# Side chains at the interface of a minibinder and GrpE

The target was protein GrpE from Veillonellaceae: MSDKERISEEELKREVKQETKQDSKNHVGEINPEDLIKKLAETAEVIETMNAKLESASNQYARLQADFDNYRRRTKEEQARLSKTVTASIIKKFLPVLDNLDRALAHMSKDENAGPYLEGFQLMEKVFNKVMQEFGLVEIDAQGKPFDPYYHEALMEIQSDDVEEDTVAAVLQKGYMIGEEVLRPSKVQVAHK

The starting design was a minibinder of 63 residues: MKKKNKKMKKKLLKLVRPLIKEVRKIEKDMKKNGDDDETVPEIIEIMEVILDNLYELKEFLAS

The predicted pose of the binder on its target:
Amino acid sequence: MSDKERISEEELKREVKQETKQDSKNHVGEINPEDLIKKLAETAEVIETMNAKLESASNQYARLQADFDNYRRRTKEEQARLSKTVTASIIKKFLPVLDNLDRALAHMSKDENAGPYLEGFQLMEKVFNKVMQEFGLVEIDAQGKPFDPYYHEALMEIQSDDVEEDTVAAVLQKGYMIGEEVLRPSKVQVAHK
Amino acid sequence: MKKKNKKMKKKLLKLVRPLIKEVRKIEKDMKKNGDDDETVPEIIEIMEVILDNLYELKEFLAS
């Protein structure tokens, strides 16, 4: 019983060919059925080992594919979150334009001599707001609401008998949201009493 | 990510450039017809701040 019987298929074929010429001198018996059965069992064991390796490689491939799909999903989600952050950062740069349009409109509304220009500015503000809304910008509805430090920044308090305690009495500077996140809180007067 | 940012900047430039033109047009008209010295200078000052902001945005968006 020899370890040499675990030779590659090509080497086995060469050895069988060479052994046929030399076995007539060094071998007592002819063909031994027990030797054939042993070689079949060894071949079956090799096949079983190769099948196990194939199954392991297949399982590793499936795991790698699942890991790649999970990585792709996580990367996509992170890119979407970063994209929203970049969008918010850019849109925040437009808030001074909105504030000054409001300021110009307020001055024009108080001045009868600016009346011819009022409609032009109102149209510009409407166009500007429409584009901002397309990017998800929404004004915070603060007037008359309960004060909430998540949405509002209190600059002053005012005593009022007609308004509930801790209610937004006036909006001094408009606040905005983009999606569900506060881009800038409303600057407000809070009623006290 | 950069492809979406470039598309967004392009869309915002399409807003900013016409606004610059319209604000300049109104400002020029107010300066030409502004014999009323009481409030027109204040409105013109606010319009110049708007233009400064819009030019800064235009430069940022075009970069």
């Amino acid at each position: 019983m020899s370890d040499k019987e675990r030779i590659s298929e090509e080497e086995l074929k060469r050895e069988v060919k060479q052994e046929t010429k030399q076995d007539s001198k060094n071998h007592v018996g002819e063909i031994n059925p027990e030797d054939l059965i042993k070689k079949l069992a060894e071949t079956a064991e090799v096949i079983e080992t190769m099948n196990a390796k194939l199954e392991s490689a297949s399982n590793q491939y499936a795991r790698l594919q699942a890991d790649f799909d999970n990585y792709r999903r996580r990367t996509k989600e992170e890119q979407a979150r970063l994209s929203k952050t970049v969008t918010a950062s850019i849109i925040k740069k437009f808030l001074p334009v909105l504030d000054n349009l409001d300021r110009a409109l307020a001055h024009m509304s108080k001045d009868e001599n600016a009346g011819p220009y009022l409609e032009g500015f109102q149209l510009m503000e409407k166009v500007f707001n429409k584009v901002m809304q397309e990017f998800g910008l929404v004004e915070i509805d603060a007037q008359g609401k309960p004060f909430d430090p998540y949405y509002h920044e209190a600059l002053m308090e005012i005593q009022s008998d007609d308004v509930e305690e801790d209610t937004v009495a006036a909006v001094l500077q408009k606040g905005y949201m983009i999606g569900e996140e506060v881009l800038r809180p409303s600057k407000v007067q809070v009623a006290h009493k | 990510m950069k492809k979406k940012n470039k598309k967004m900047k392009k869309k915002l430039l399409k807003l900013v450039r016409p606004l610059i033109k319209e604000v300049r047009k109104i400002e020029k008209d107010m300066k030409k017809n502004g014999d009323d010295d009481e409030t027109v200078p204040e409105i013109i000052e606010i319009m110049e701040v708007i233009l400064d902001n819009l030019y800064e945005l235009k430069e940022f968006l075009a970069s």

The site was a largely helical stretch of GrpE from Gln79 to Phe135, so residues numbered 79 or higher below are the target's, and those up to 63 are the binder's. Binder helix 1 lay against Ile90, Phe94 and a series of side chains from Tyr117 to Phe135, while helix 2 ran from Asp111 back toward Ile90.

All structures and binding effects described here were computed, and none is an experimental observation. Each variant carried one substitution in the template, meaning the best design up to that point.

## The surface around GrpE Ile90 and Val97

N53L replaced an asparagine on helix 2 that only grazed Pro96, Val97 and Asn100. The variant came out far behind the template in the prediction. It could not be placed on GrpE with confidence, leaving its contacts unknown. A polar amide may have suited the surroundings of Asn100 better than leucine did.

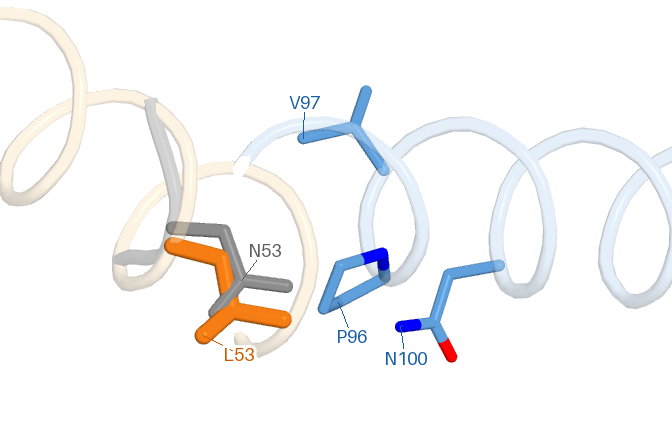
N53L overlaid on the template's pose near GrpE Pro96, Val97 and Asn100, with the old side chain gray, the new one orange and target residues blue. These views use one predicted model apiece and draw its polar contacts as dashes; only those that persist from model to model count as bonds in the text.

On helix 1, L12K changed a leucine that rested against Phe94 and Phe135. This variant was predicted to bind far more weakly. No reliable complex emerged, plausibly because burying a charge among hydrophobic side chains carries a large cost in lost hydration.

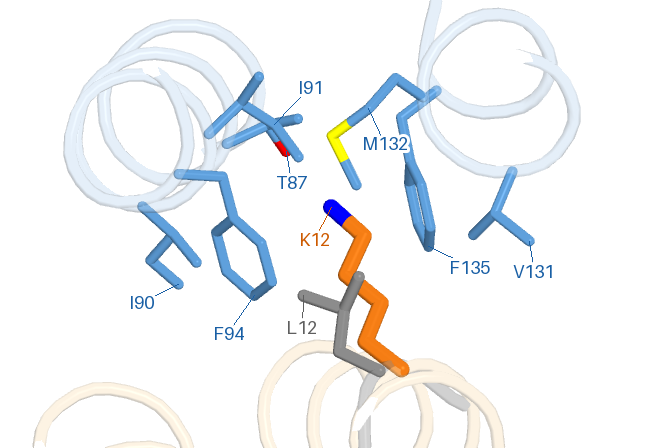
L12K overlaid on the template's pose, among GrpE residues including Ile91, Phe94 and Phe135.

A turn earlier, M8N replaced a methionine in contact with Thr87, Ile90, Ile91 and Phe135. The variant came out about level and was not kept. Asn8 still touched Phe135 and hydrogen-bonded to Thr87, while binder Leu12 picked up Ile91. These gains may have offset the lost packing.

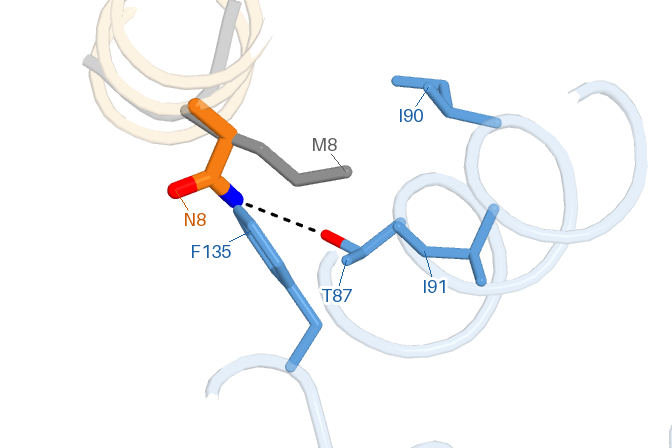
M8N with GrpE Thr87, Ile90, Ile91 and Phe135.

Near the end of helix 2, F60L exchanged a ring that lay against Ile90 and Lys93. It underperformed in silico. Leu60 reached only Lys93, and binder Met8 lost Ile91, although Glu42 gained a hydrogen bond to His107. Leucine was probably too small to span the patch.

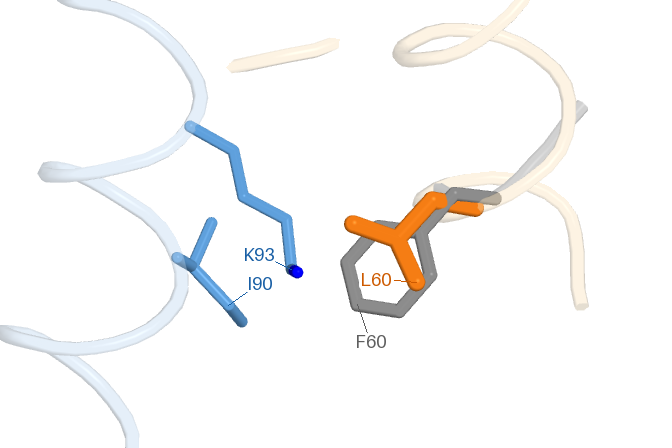
F60L beside GrpE Ile90 and Lys93.

## The stretch from GrpE Asn100 to Tyr117

V49Q altered a valine on helix 2 that had only marginal contact with Asn100. The variant outperformed the starting design in silico and became the template. Gln49 formed a hydrogen bond to Arg103, suggesting that a longer, polar side chain could use a partner unavailable to valine.

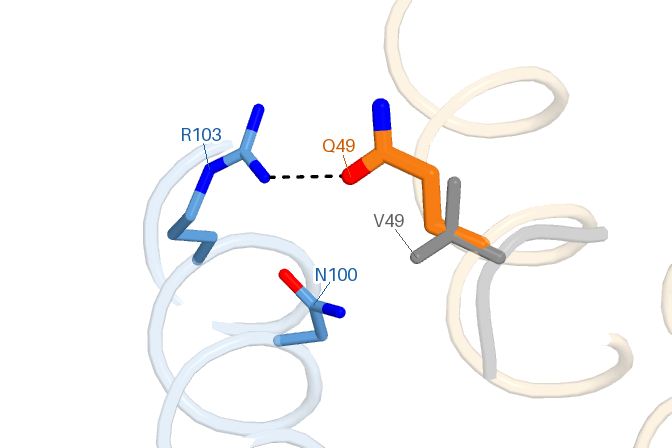
V49Q with GrpE Asn100 and Arg103.

Late in helix 1, M30F replaced a methionine that leaned on Tyr117. Predicted binding was weaker. Phe30 touched both Ala114 and Tyr117, but the hydrogen bond to that tyrosine passed from binder Asp29 to Asn33. The rigid ring may have disturbed a fit that flexible methionine allowed.

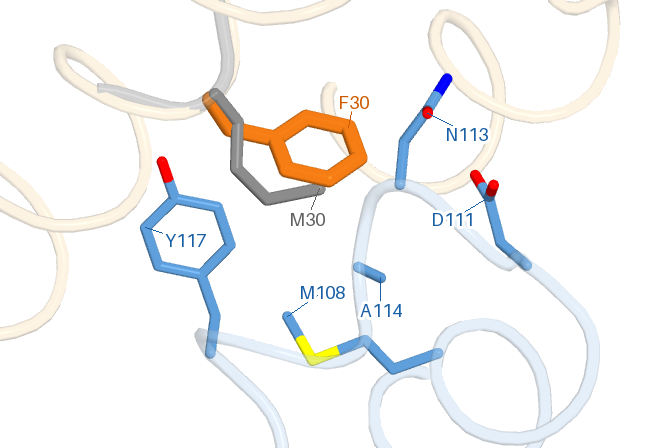
M30F near GrpE Met108, Ala114 and Tyr117.

E42K reversed the charge of a helix 2 glutamate that brushed His107. It came out behind in the prediction. Lys42 found no lasting partner, and binder Asp37 lost its contact with Asn113. A positive charge may have been unwelcome near His107 and Arg103.

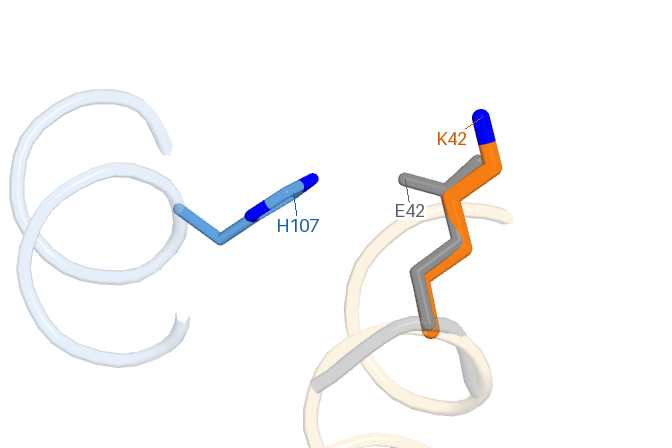
E42K beside GrpE His107.

## The hydrophobic face around GrpE Phe94 and Phe128

M8I put isoleucine in place of the helix 1 methionine that spanned Thr87, Ile90, Ile91 and Phe135. The variant underperformed the template in silico. Of those partners, Ile8 retained only Phe135. Like asparagine, it apparently lacked methionine's reach, but it offered no hydrogen bond in compensation.

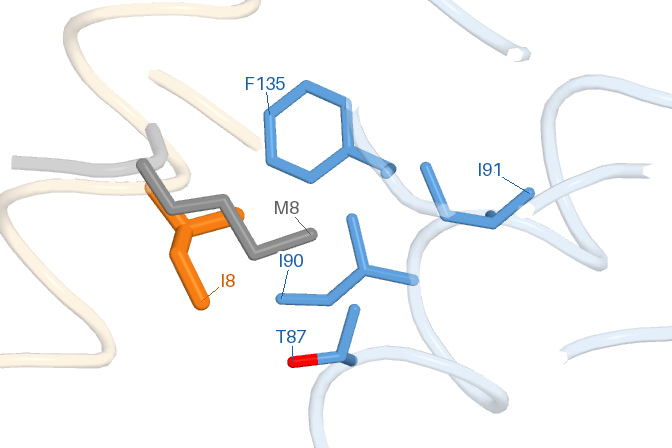
M8I with GrpE Thr87, Ile90, Ile91 and Phe135.

L15F enlarged a helix 1 leucine that sat against Phe128 and Val131. The variant was predicted to bind more tightly, and Phe15 joined Gln49 in the template. The ring kept the same partners and perhaps filled the space beside them more fully. Changes elsewhere may also have mattered: binder Lys9 met Ile90, the Val40 backbone hydrogen-bonded to Asp111, and Glu42 hydrogen-bonded to His107, while Asp37 left Asn113.

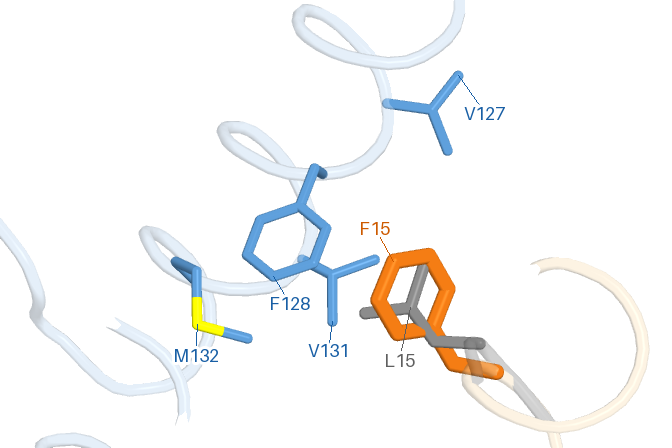
L15F with GrpE Val127, Phe128, Val131 and Met132.

L57F made the same exchange on helix 2, where leucine contacted Lys93 and Phe94. This variant fell far behind in the prediction. Its placement on GrpE was too uncertain to show why, though there may have been no room for a ring.

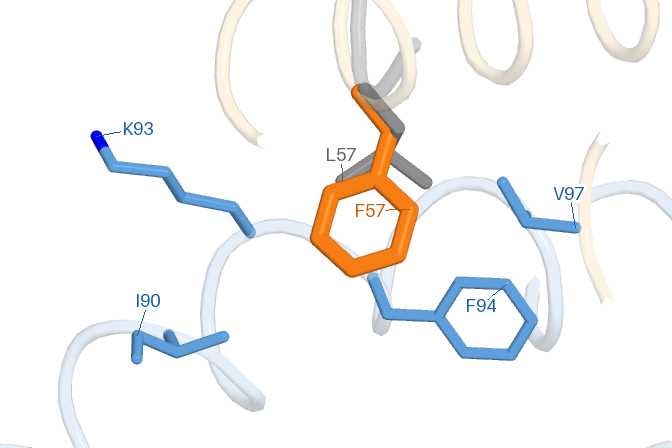
L57F overlaid on the template's pose near GrpE Ile90, Lys93, Phe94 and Val97.

E22F replaced a helix 1 glutamate that lay against Met124. It came out ahead in the prediction and was carried forward with Phe15 and Gln49. Phe22 kept Met124 and added Gly120 and Phe121. Glycine leaves a hollow on a helix surface, and a ring probably covered this nonpolar patch better than a carboxylate could.

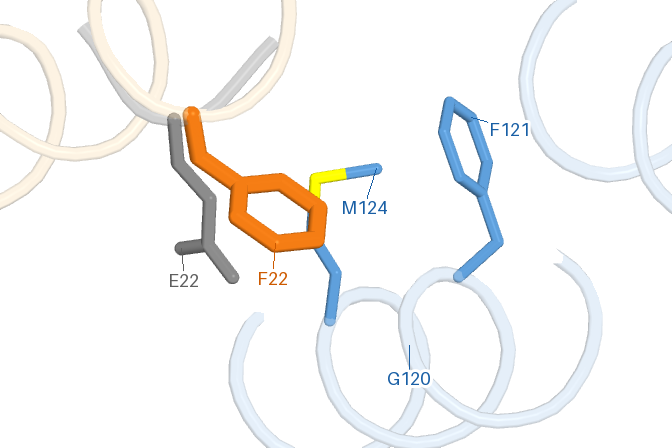
E22F with GrpE Gly120, Phe121 and Met124.

## The binder's loop and its flanking helices

D36S changed an aspartate in the connecting loop that had no persistent contact with GrpE. Predicted binding was essentially unchanged, and the template stayed. Ser36 also lacked a partner, which was the likely reason for the indifference.

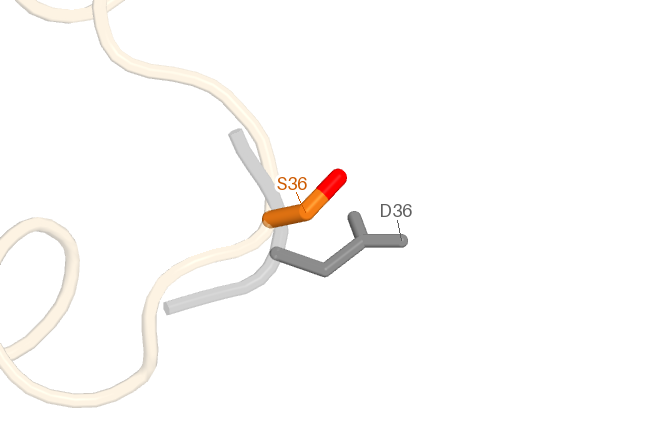
D36S in the binder, with no GrpE residue close enough to be drawn.

E42T shortened and neutralized the helix 2 glutamate, which in this template rested on His107. The variant performed about equally in silico and was set aside. Thr42 kept that contact, and binder Asp35 met Asn113, while the Val40 backbone lost its bond to Asp111. A negative charge therefore seemed dispensable here.

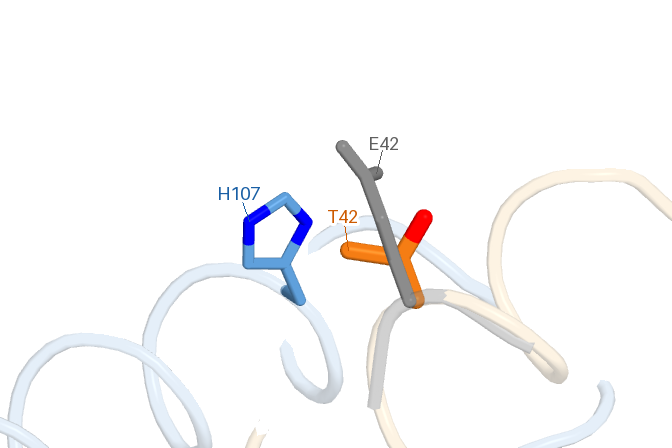
E42T beside GrpE His107.

On helix 1, D29Q replaced an aspartate that both pressed against Tyr117 and hydrogen-bonded to it. The prediction was roughly a tie, so Asp29 remained. Gln29 only skimmed the tyrosine, and Asp111 took a hydrogen bond from binder Thr39 instead of the Val40 backbone. The bond to Tyr117 may have been worth little, as is common where water competes.

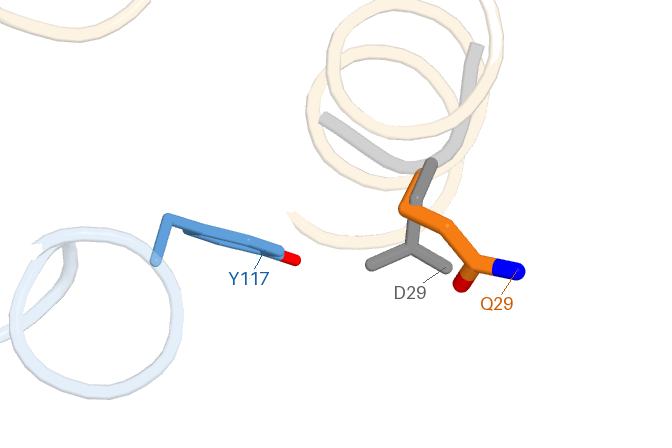
D29Q beside GrpE Tyr117.

L19V trimmed a helix 1 leucine that touched Met124 and Phe128. The variant was predicted to bind about as well as the template and was not adopted. Val19 kept only a faint contact with Met124. The contacts did not explain why this loss was tolerated.

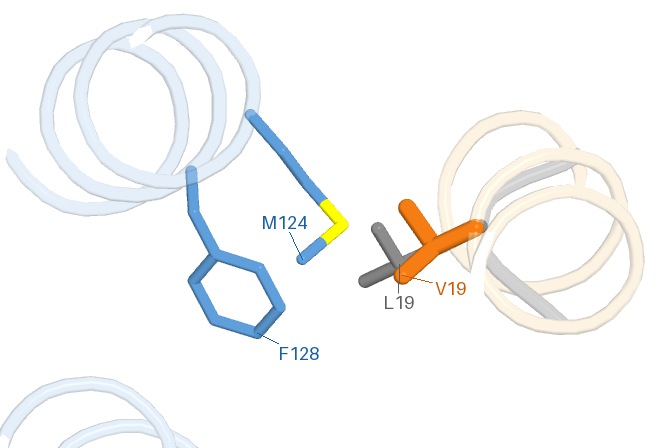
L19V with GrpE Met124 and Phe128.

E42D kept the charge of the glutamate lying on His107 but shortened it by one carbon. It came out about even in the prediction, leaving the template in place. Asp42 scarcely reached His107, and binder Thr39 again replaced Val40 as the hydrogen-bond partner of Asp111. Together with the threonine and lysine variants, this suggested that avoiding positive charge mattered more here than close packing.

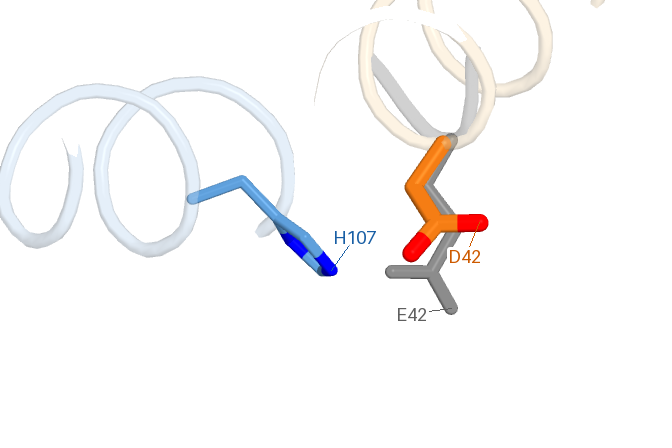
E42D beside GrpE His107.

## The interface as a whole

The best design combined L15F, E22F and V49Q, and it far outperformed the starting design in silico, with a confidently modelled interface.

Its sequence was: MKKKNKKMKKKLLKFVRPLIKFVRKIEKDMKKNGDDDETVPEIIEIMEQILDNLYELKEFLAS

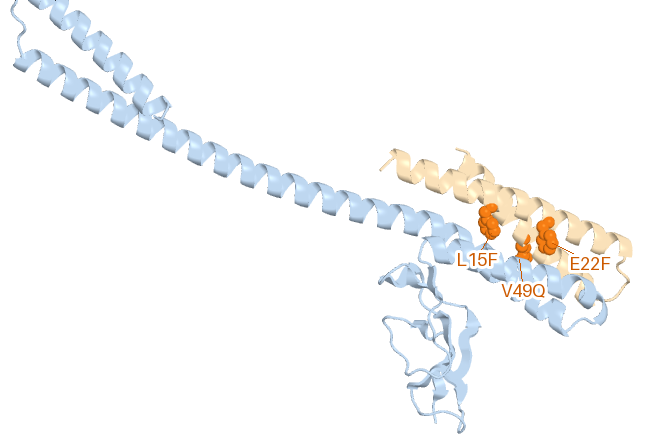
The final complex, with GrpE pale blue, the binder pale orange and the side chains changed by L15F, E22F and V49Q as orange spheres.

On helix 1, the predictions favored a hydrophobic face, with aromatic rings at position 15, against GrpE Phe128 and Val131, and at 22, over Gly120, Phe121 and Met124. They preferred leucine to lysine at 12 and flexible methionine to phenylalanine at 30. Position 8 did best with either methionine's reach or asparagine's hydrogen bond to Thr87.

On helix 2, Ile43, Ile46, Ile50 and Leu54 packed against GrpE but were never varied. Beside them, the predictions favored polar amides at 49, within reach of Arg103, and at 53, followed by leucine at 57 and a ring at 60 spanning Ile90 and Lys93.

The changes most worth avoiding, by prediction, were a charged lysine at 12, leucine at 53 and an aromatic ring at 57. Smaller penalties came with isoleucine at 8, phenylalanine at 30, lysine at 42 and leucine at 60. Positions 19, 29 and 36 tolerated the one substitution tried at each, and 42 accepted threonine or aspartate.